Biochemist: The site is a helical surface where glutamines and charged residues surround hydrophobic side chains. How does an antibody grip something so well suited to water? The target is a YlbF family regulator from Bacillota: MFFEFKEGSFLALIEKAKELGREIKNSSEYQDLKKKEQGLSDDPEAKEILEQVQQVQQQLESAQNMGMQPDQEQINQFNELRQQMHQNDTVSAFAQAQQDLNELMKQVNQAITDGIEEASEDTE

The starting Fv is: VH: EVKLEESGGGLVQPGGSMKLSCVASGFDLSKQLMNWVRQSPEKGLDWVAEILSKKYGAVTHYAESVKGRFTISRDDSKNSVYLQMNNLRPEDTGIYYCTPDDYLMQYWGQGTLVTVSA VL: DVVMTQTPLSLPVSLGDQASISCRSSQSLDNGIGINDLHWFLQKPGQSPKLLIYKTSNRASGVPERFSGSGSGTDFTLKISRVEAEDLGVYFCSQSNLLTITFGGGTKLEIK

Structural biologist: Every structure and binding effect here is computed, not measured. Numbering runs sequentially along each chain. Antibody residues are marked heavy-chain or light-chain; the others belong to the target.

Biochemist: What comes of heavy-chain Y56S with light-chain G34P and S61M?

Structural biologist: Heavy-chain Tyr56 lies against Glu80, Gln83, Gln84 and Gln87; light-chain Gly34 and Ser61 make backbone hydrogen bonds with Gln57 and Gln69, respectively. The modelled interaction gets much weaker. No reliable pose emerges, and the lost ring is only one suspect.

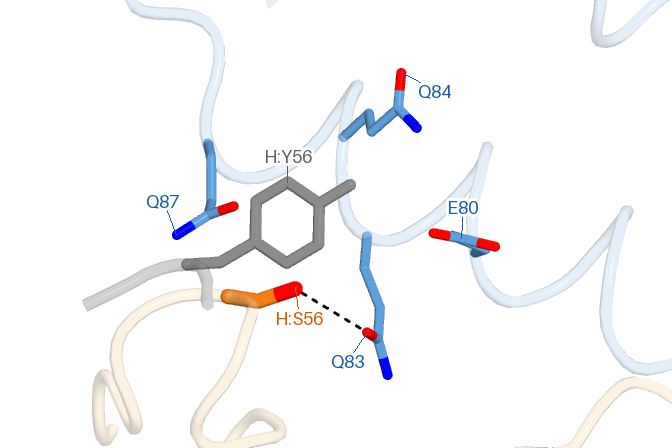
Heavy-chain Y56S by Glu80, Gln83, Gln84 and Gln87, with the old side chain gray, the new orange and target residues blue. In every panel, a dashed line is a polar contact in that particular model; a bond that most other predictions lack is treated as absent in the text.

Biochemist: And heavy-chain Q106M with light-chain A60L?

Structural biologist: Both original residues graze Gln69. Modelled strength is essentially unchanged. Both replacements reach Gln64, but the pose shifts and hydrogen bonds to Gln57 and Gln84 disappear, perhaps cancelling the gain.

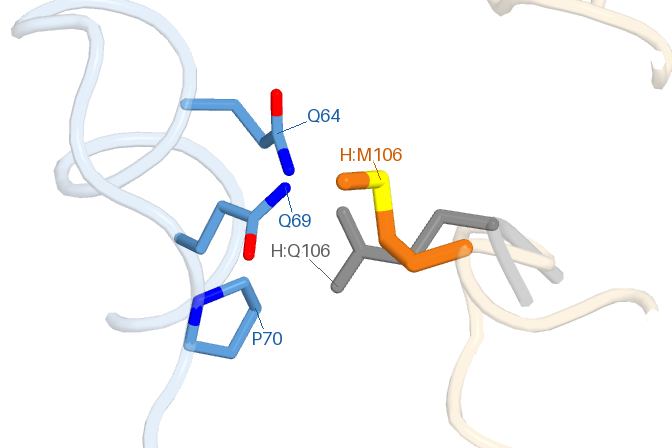
Heavy-chain Q106M by Gln64, Gln69 and Pro70, with the old binder overlaid.

Biochemist: Heavy-chain L33T and Y103R, plus light-chain N31E?

Structural biologist: Heavy-chain Leu33 touches Gln83, and heavy-chain Tyr103, in CDR-H3, covers Leu60 and Phe78; light-chain Asn31 lacks a steady partner. This variant's modelled interaction is far weaker, with no dependable pose. Arginine's charge may suit that hydrophobic patch poorly.

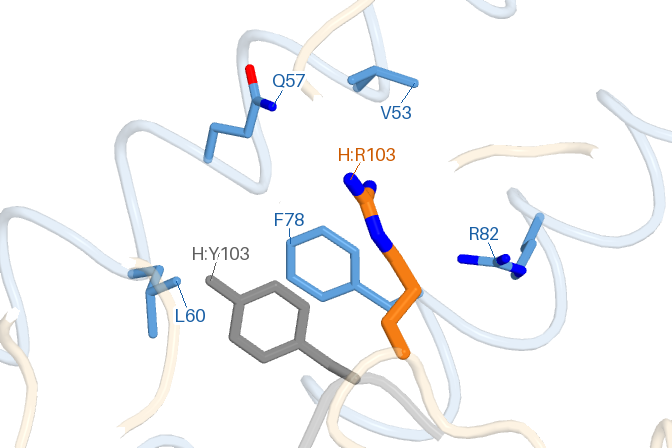
Heavy-chain Y103R overlaid on the earlier pose, near Leu60, Phe78 and Arg82.

Biochemist: What about light-chain I35L alone?

Structural biologist: This CDR-L1 isoleucine rests on Phe78. The modelled interaction gets stronger, making this the incumbent. Leucine also reaches Val53, Val56 and Gln57, adding a backbone hydrogen bond to the last. Branching farther from the backbone probably lets it fit better.

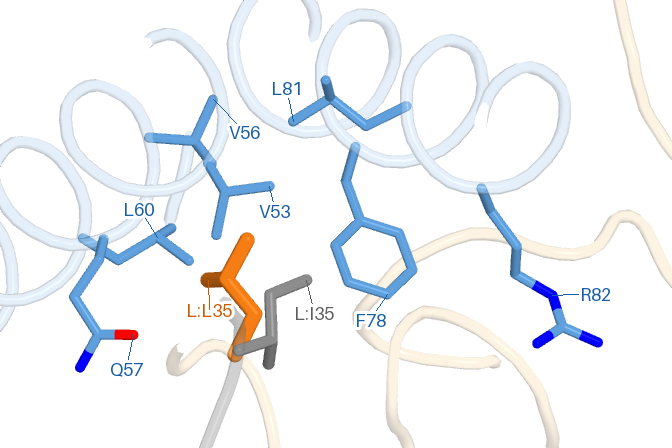
Light-chain I35L among Val53, Val56, Gln57 and Phe78.

Biochemist: Heavy-chain L33V and Y103R with light-chain L35I?

Structural biologist: Heavy-chain Leu33 now touches Arg82 and Gln83, heavy-chain Tyr103 covers Leu60, Pro70 and Phe78, and light-chain Leu35 sits as just described. The modelled interaction weakens sharply, leaving no trustworthy pose. The arginine recurs, but undoing the leucine's fit could contribute too.

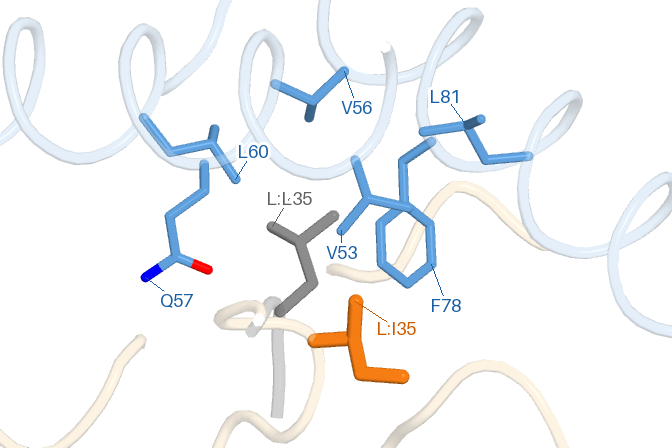
Light-chain L35I overlaid on the earlier pose, near Val53, Gln57 and Phe78.

Biochemist: How about light-chain N31K and G34I?

Structural biologist: The asparagine touches Gln99 and Asn102; the glycine skims Gln57. The modelled interaction holds about level. In a shifted pose, isoleucine finds Ala95 while lysine has no steady partner, apparently an even trade.

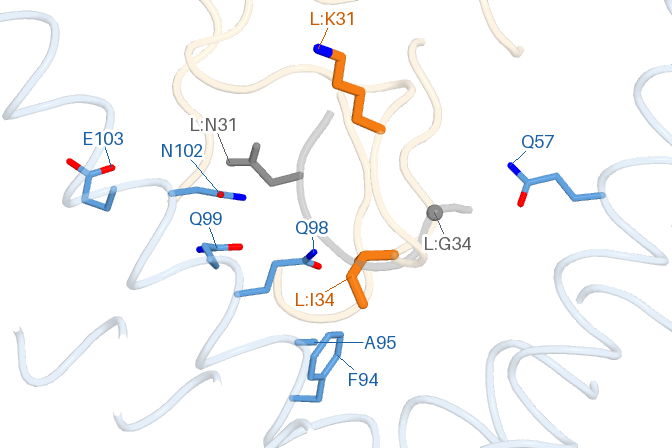
Light-chain G34I and N31K near Gln57, Ala95, Gln99 and Asn102.

Biochemist: Heavy-chain Y103D with light-chain I33L and L99R?

Structural biologist: The tyrosine covers its hydrophobic patch. Light-chain Ile33 meets Leu50, Phe94 and Ala95, while light-chain Leu99 contacts Arg82, Met85 and Ser92. Here the modelled interaction gets weaker. The new leucine keeps the isoleucine's partners, but arginine merely brushes His86. Aspartate forms a salt bridge with Arg82, which seemingly cannot repay the lost packing.

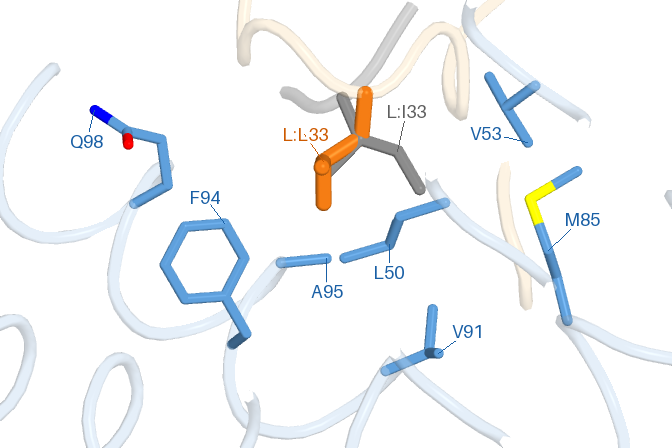
Light-chain I33L beside Leu50, Phe94 and Ala95.

Biochemist: Heavy-chain Q32F and D101E with light-chain N31E?

Structural biologist: Heavy-chain Gln32 and Asp101 hydrogen-bond to Asn79, the aspartate also pairing with Arg82; light-chain Asn31 touches Gln99 and Asn102. A stronger modelled interaction results, and all three substitutions join the incumbent. The pose shifts: heavy-chain Glu101 keeps the salt bridge and hydrogen-bonds to His86, light-chain Glu31 bonds to Asn102, and the phenylalanine makes little contact. The longer acid's reach may help, though no substitution is isolated.

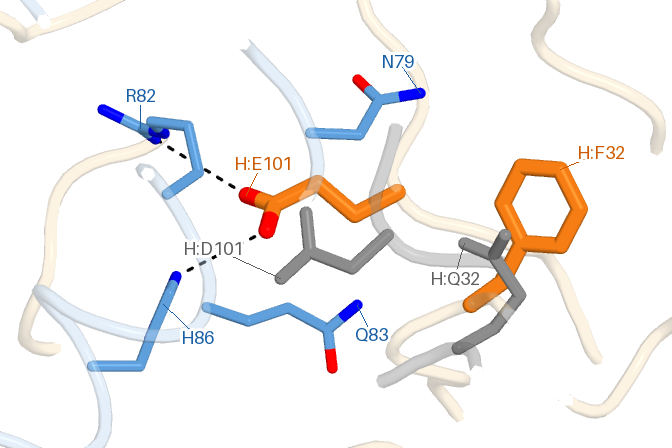
Heavy-chain D101E and Q32F by Asn79, Arg82 and His86, with the old binder overlaid.

Biochemist: Heavy-chain Y103W with light-chain G32D and L98Y?

Structural biologist: Heavy-chain Tyr103 now packs against Leu60, Ile75 and Phe78 and hydrogen-bonds to Gln64 and Asn79. Light-chain Gly32 grazes Gln98; light-chain Leu98 rests on Met85 and His86. The modelled interaction comes out weaker. Tryptophan spreads wider but loses the Gln64 bond, the new tyrosine moves to Gln98, and aspartate hardly engages. Either aromatic change could be responsible.

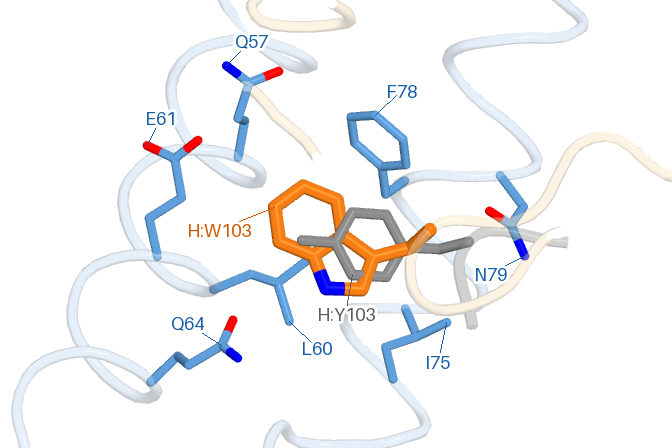
Heavy-chain Y103W among Leu60, Gln64, Ile75 and Phe78.

Biochemist: Heavy-chain Y56Q with light-chain I33L and L98D?

Structural biologist: The tyrosine spans Glu80, Gln83, Gln84 and Gln87, the isoleucine touches Leu50 and Phe94, and the leucine covers Met85 and His86. The modelled interaction becomes much weaker, and no pose is convincing. Losing the ring or putting charge against Met85 might explain it.

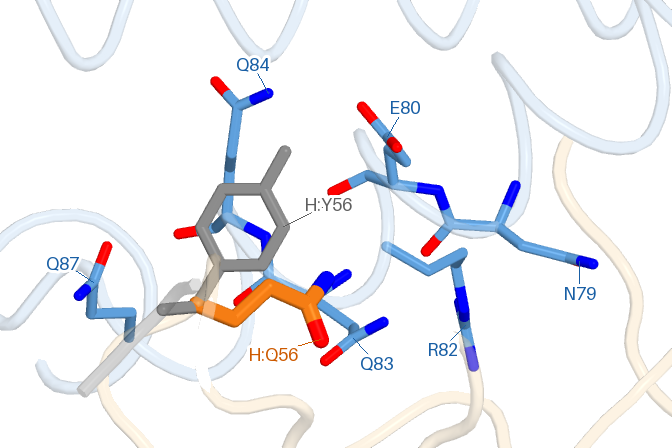
Heavy-chain Y56Q overlaid on the earlier pose, near Glu80, Gln83, Gln84 and Gln87.

Biochemist: Heavy-chain A58G and light-chain T56V?

Structural biologist: Neither residue, in CDR-H2 and CDR-L2 respectively, contacts the target consistently. The modelled interaction gets stronger, so the incumbent takes both. The replacements make no steady contact either. Elsewhere, light-chain Ile33 regains Ala95, possibly through loop adjustment, but the contacts leave the cause unclear.

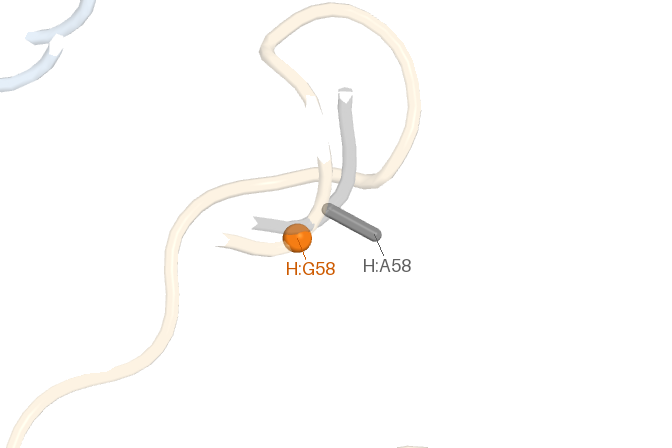
Heavy-chain A58G, with no target residue near enough to draw.

Biochemist: Heavy-chain K55L and G57R?

Structural biologist: The lysine forms a salt bridge with Glu80; the glycine lightly touches Gln87. These leave the modelled interaction far weaker. Leucine finds no steady partner, and arginine only grazes Gln87. Breaking the charge pair probably costs something, as might stiffening the loop.

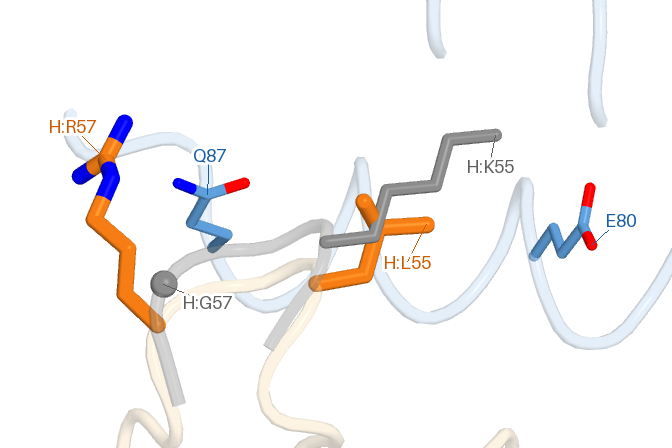
Heavy-chain G57R and K55L near Glu80 and Gln87.

Biochemist: Light-chain I33V alone?

Structural biologist: The isoleucine contacts Leu50, Phe94 and Ala95. Little changes in the modelled interaction. Valine loses only Leu50, suggesting that contact is dispensable.

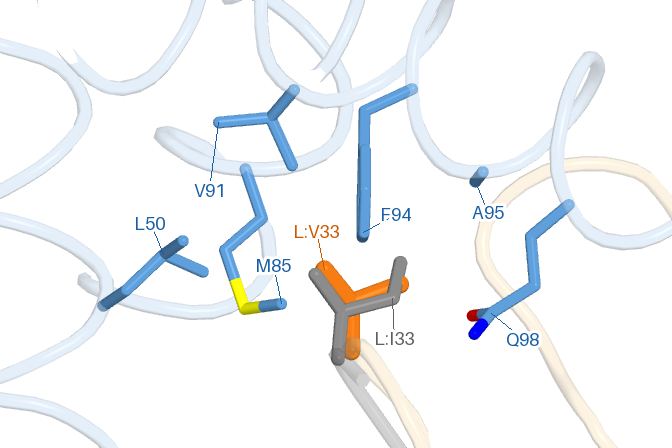
Light-chain I33V by Leu50, Phe94 and Ala95.

Biochemist: Heavy-chain Y56M and Y103L with light-chain E31Q?

Structural biologist: Both tyrosines pack and hydrogen-bond as before, while the glutamate now just skims Gln98. The modelled interaction is much weaker. Methionine retains only packing on Gln83 and Gln84, leucine keeps the hydrophobic patch but loses Gln64, and glutamine brushes Asn102. The missing rings and hydroxyls are plausible causes.

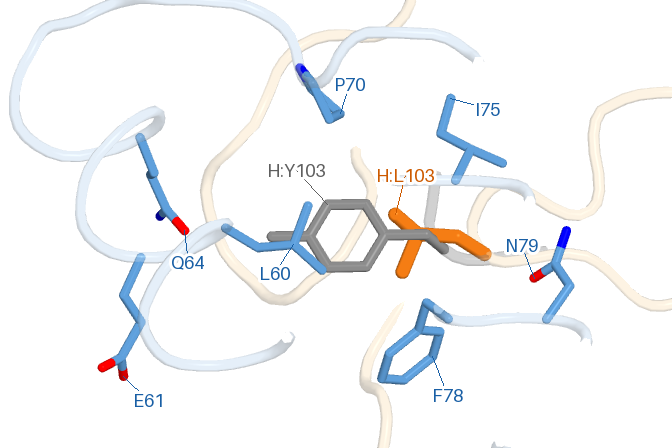
Heavy-chain Y103L near Leu60, Pro70, Ile75 and Phe78.

Biochemist: And heavy-chain Y103L by itself?

Structural biologist: The tyrosine covers Leu60, Ile75 and Phe78, bonding to Gln64 and, through its backbone, Asn79. This substitution alone makes the modelled interaction far weaker. Leucine touches Leu60, Pro70 and Phe78, but both hydrogen bonds vanish, as does heavy-chain Glu101's bond to His86. Hydrophobicity alone appears insufficient here.

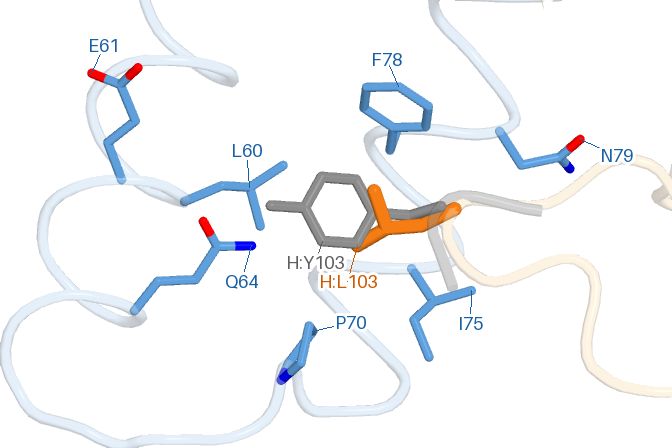
Heavy-chain Y103L beside Leu60, Gln64, Phe78 and Asn79.

Biochemist: Which design comes out on top?

Structural biologist: The incumbent carrying heavy-chain Q32F, A58G and D101E with light-chain N31E, I35L and T56V. Its modelled interaction is far stronger than at the start, with a confidently predicted interface: VH: EVKLEESGGGLVQPGGSMKLSCVASGFDLSKFLMNWVRQSPEKGLDWVAEILSKKYGGVTHYAESVKGRFTISRDDSKNSVYLQMNNLRPEDTGIYYCTPEDYLMQYWGQGTLVTVSA VL: DVVMTQTPLSLPVSLGDQASISCRSSQSLDEGIGLNDLHWFLQKPGQSPKLLIYKVSNRASGVPERFSGSGSGTDFTLKISRVEAEDLGVYFCSQSNLLTITFGGGTKLEIK

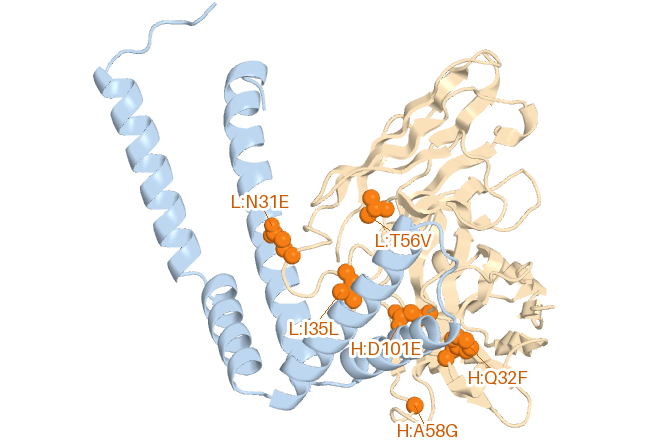
The final complex, target pale blue and binder pale orange, with substituted side chains as orange spheres.

Biochemist: So what does this target want?

Structural biologist: The predictions favor hydrophobic packing edged with hydrogen bonds. The clearest cases are tyrosine at heavy-chain 103, covering Leu60 and Phe78 while bonding to Gln64, and leucine at light-chain 35, reaching Val53 and Phe78. Light-chain 33 accepts isoleucine or valine against Phe94.

Less certainly, since substitutions come in groups, they favor heavy-chain Tyr56 along the glutamines, heavy-chain Lys55 opposite Glu80, heavy-chain Glu101 by Arg82 and His86, and light-chain Leu98 on Met85. They argue against replacing either tyrosine, putting charge over the hydrophobic patches, or assuming that extra bulk strengthens the interaction.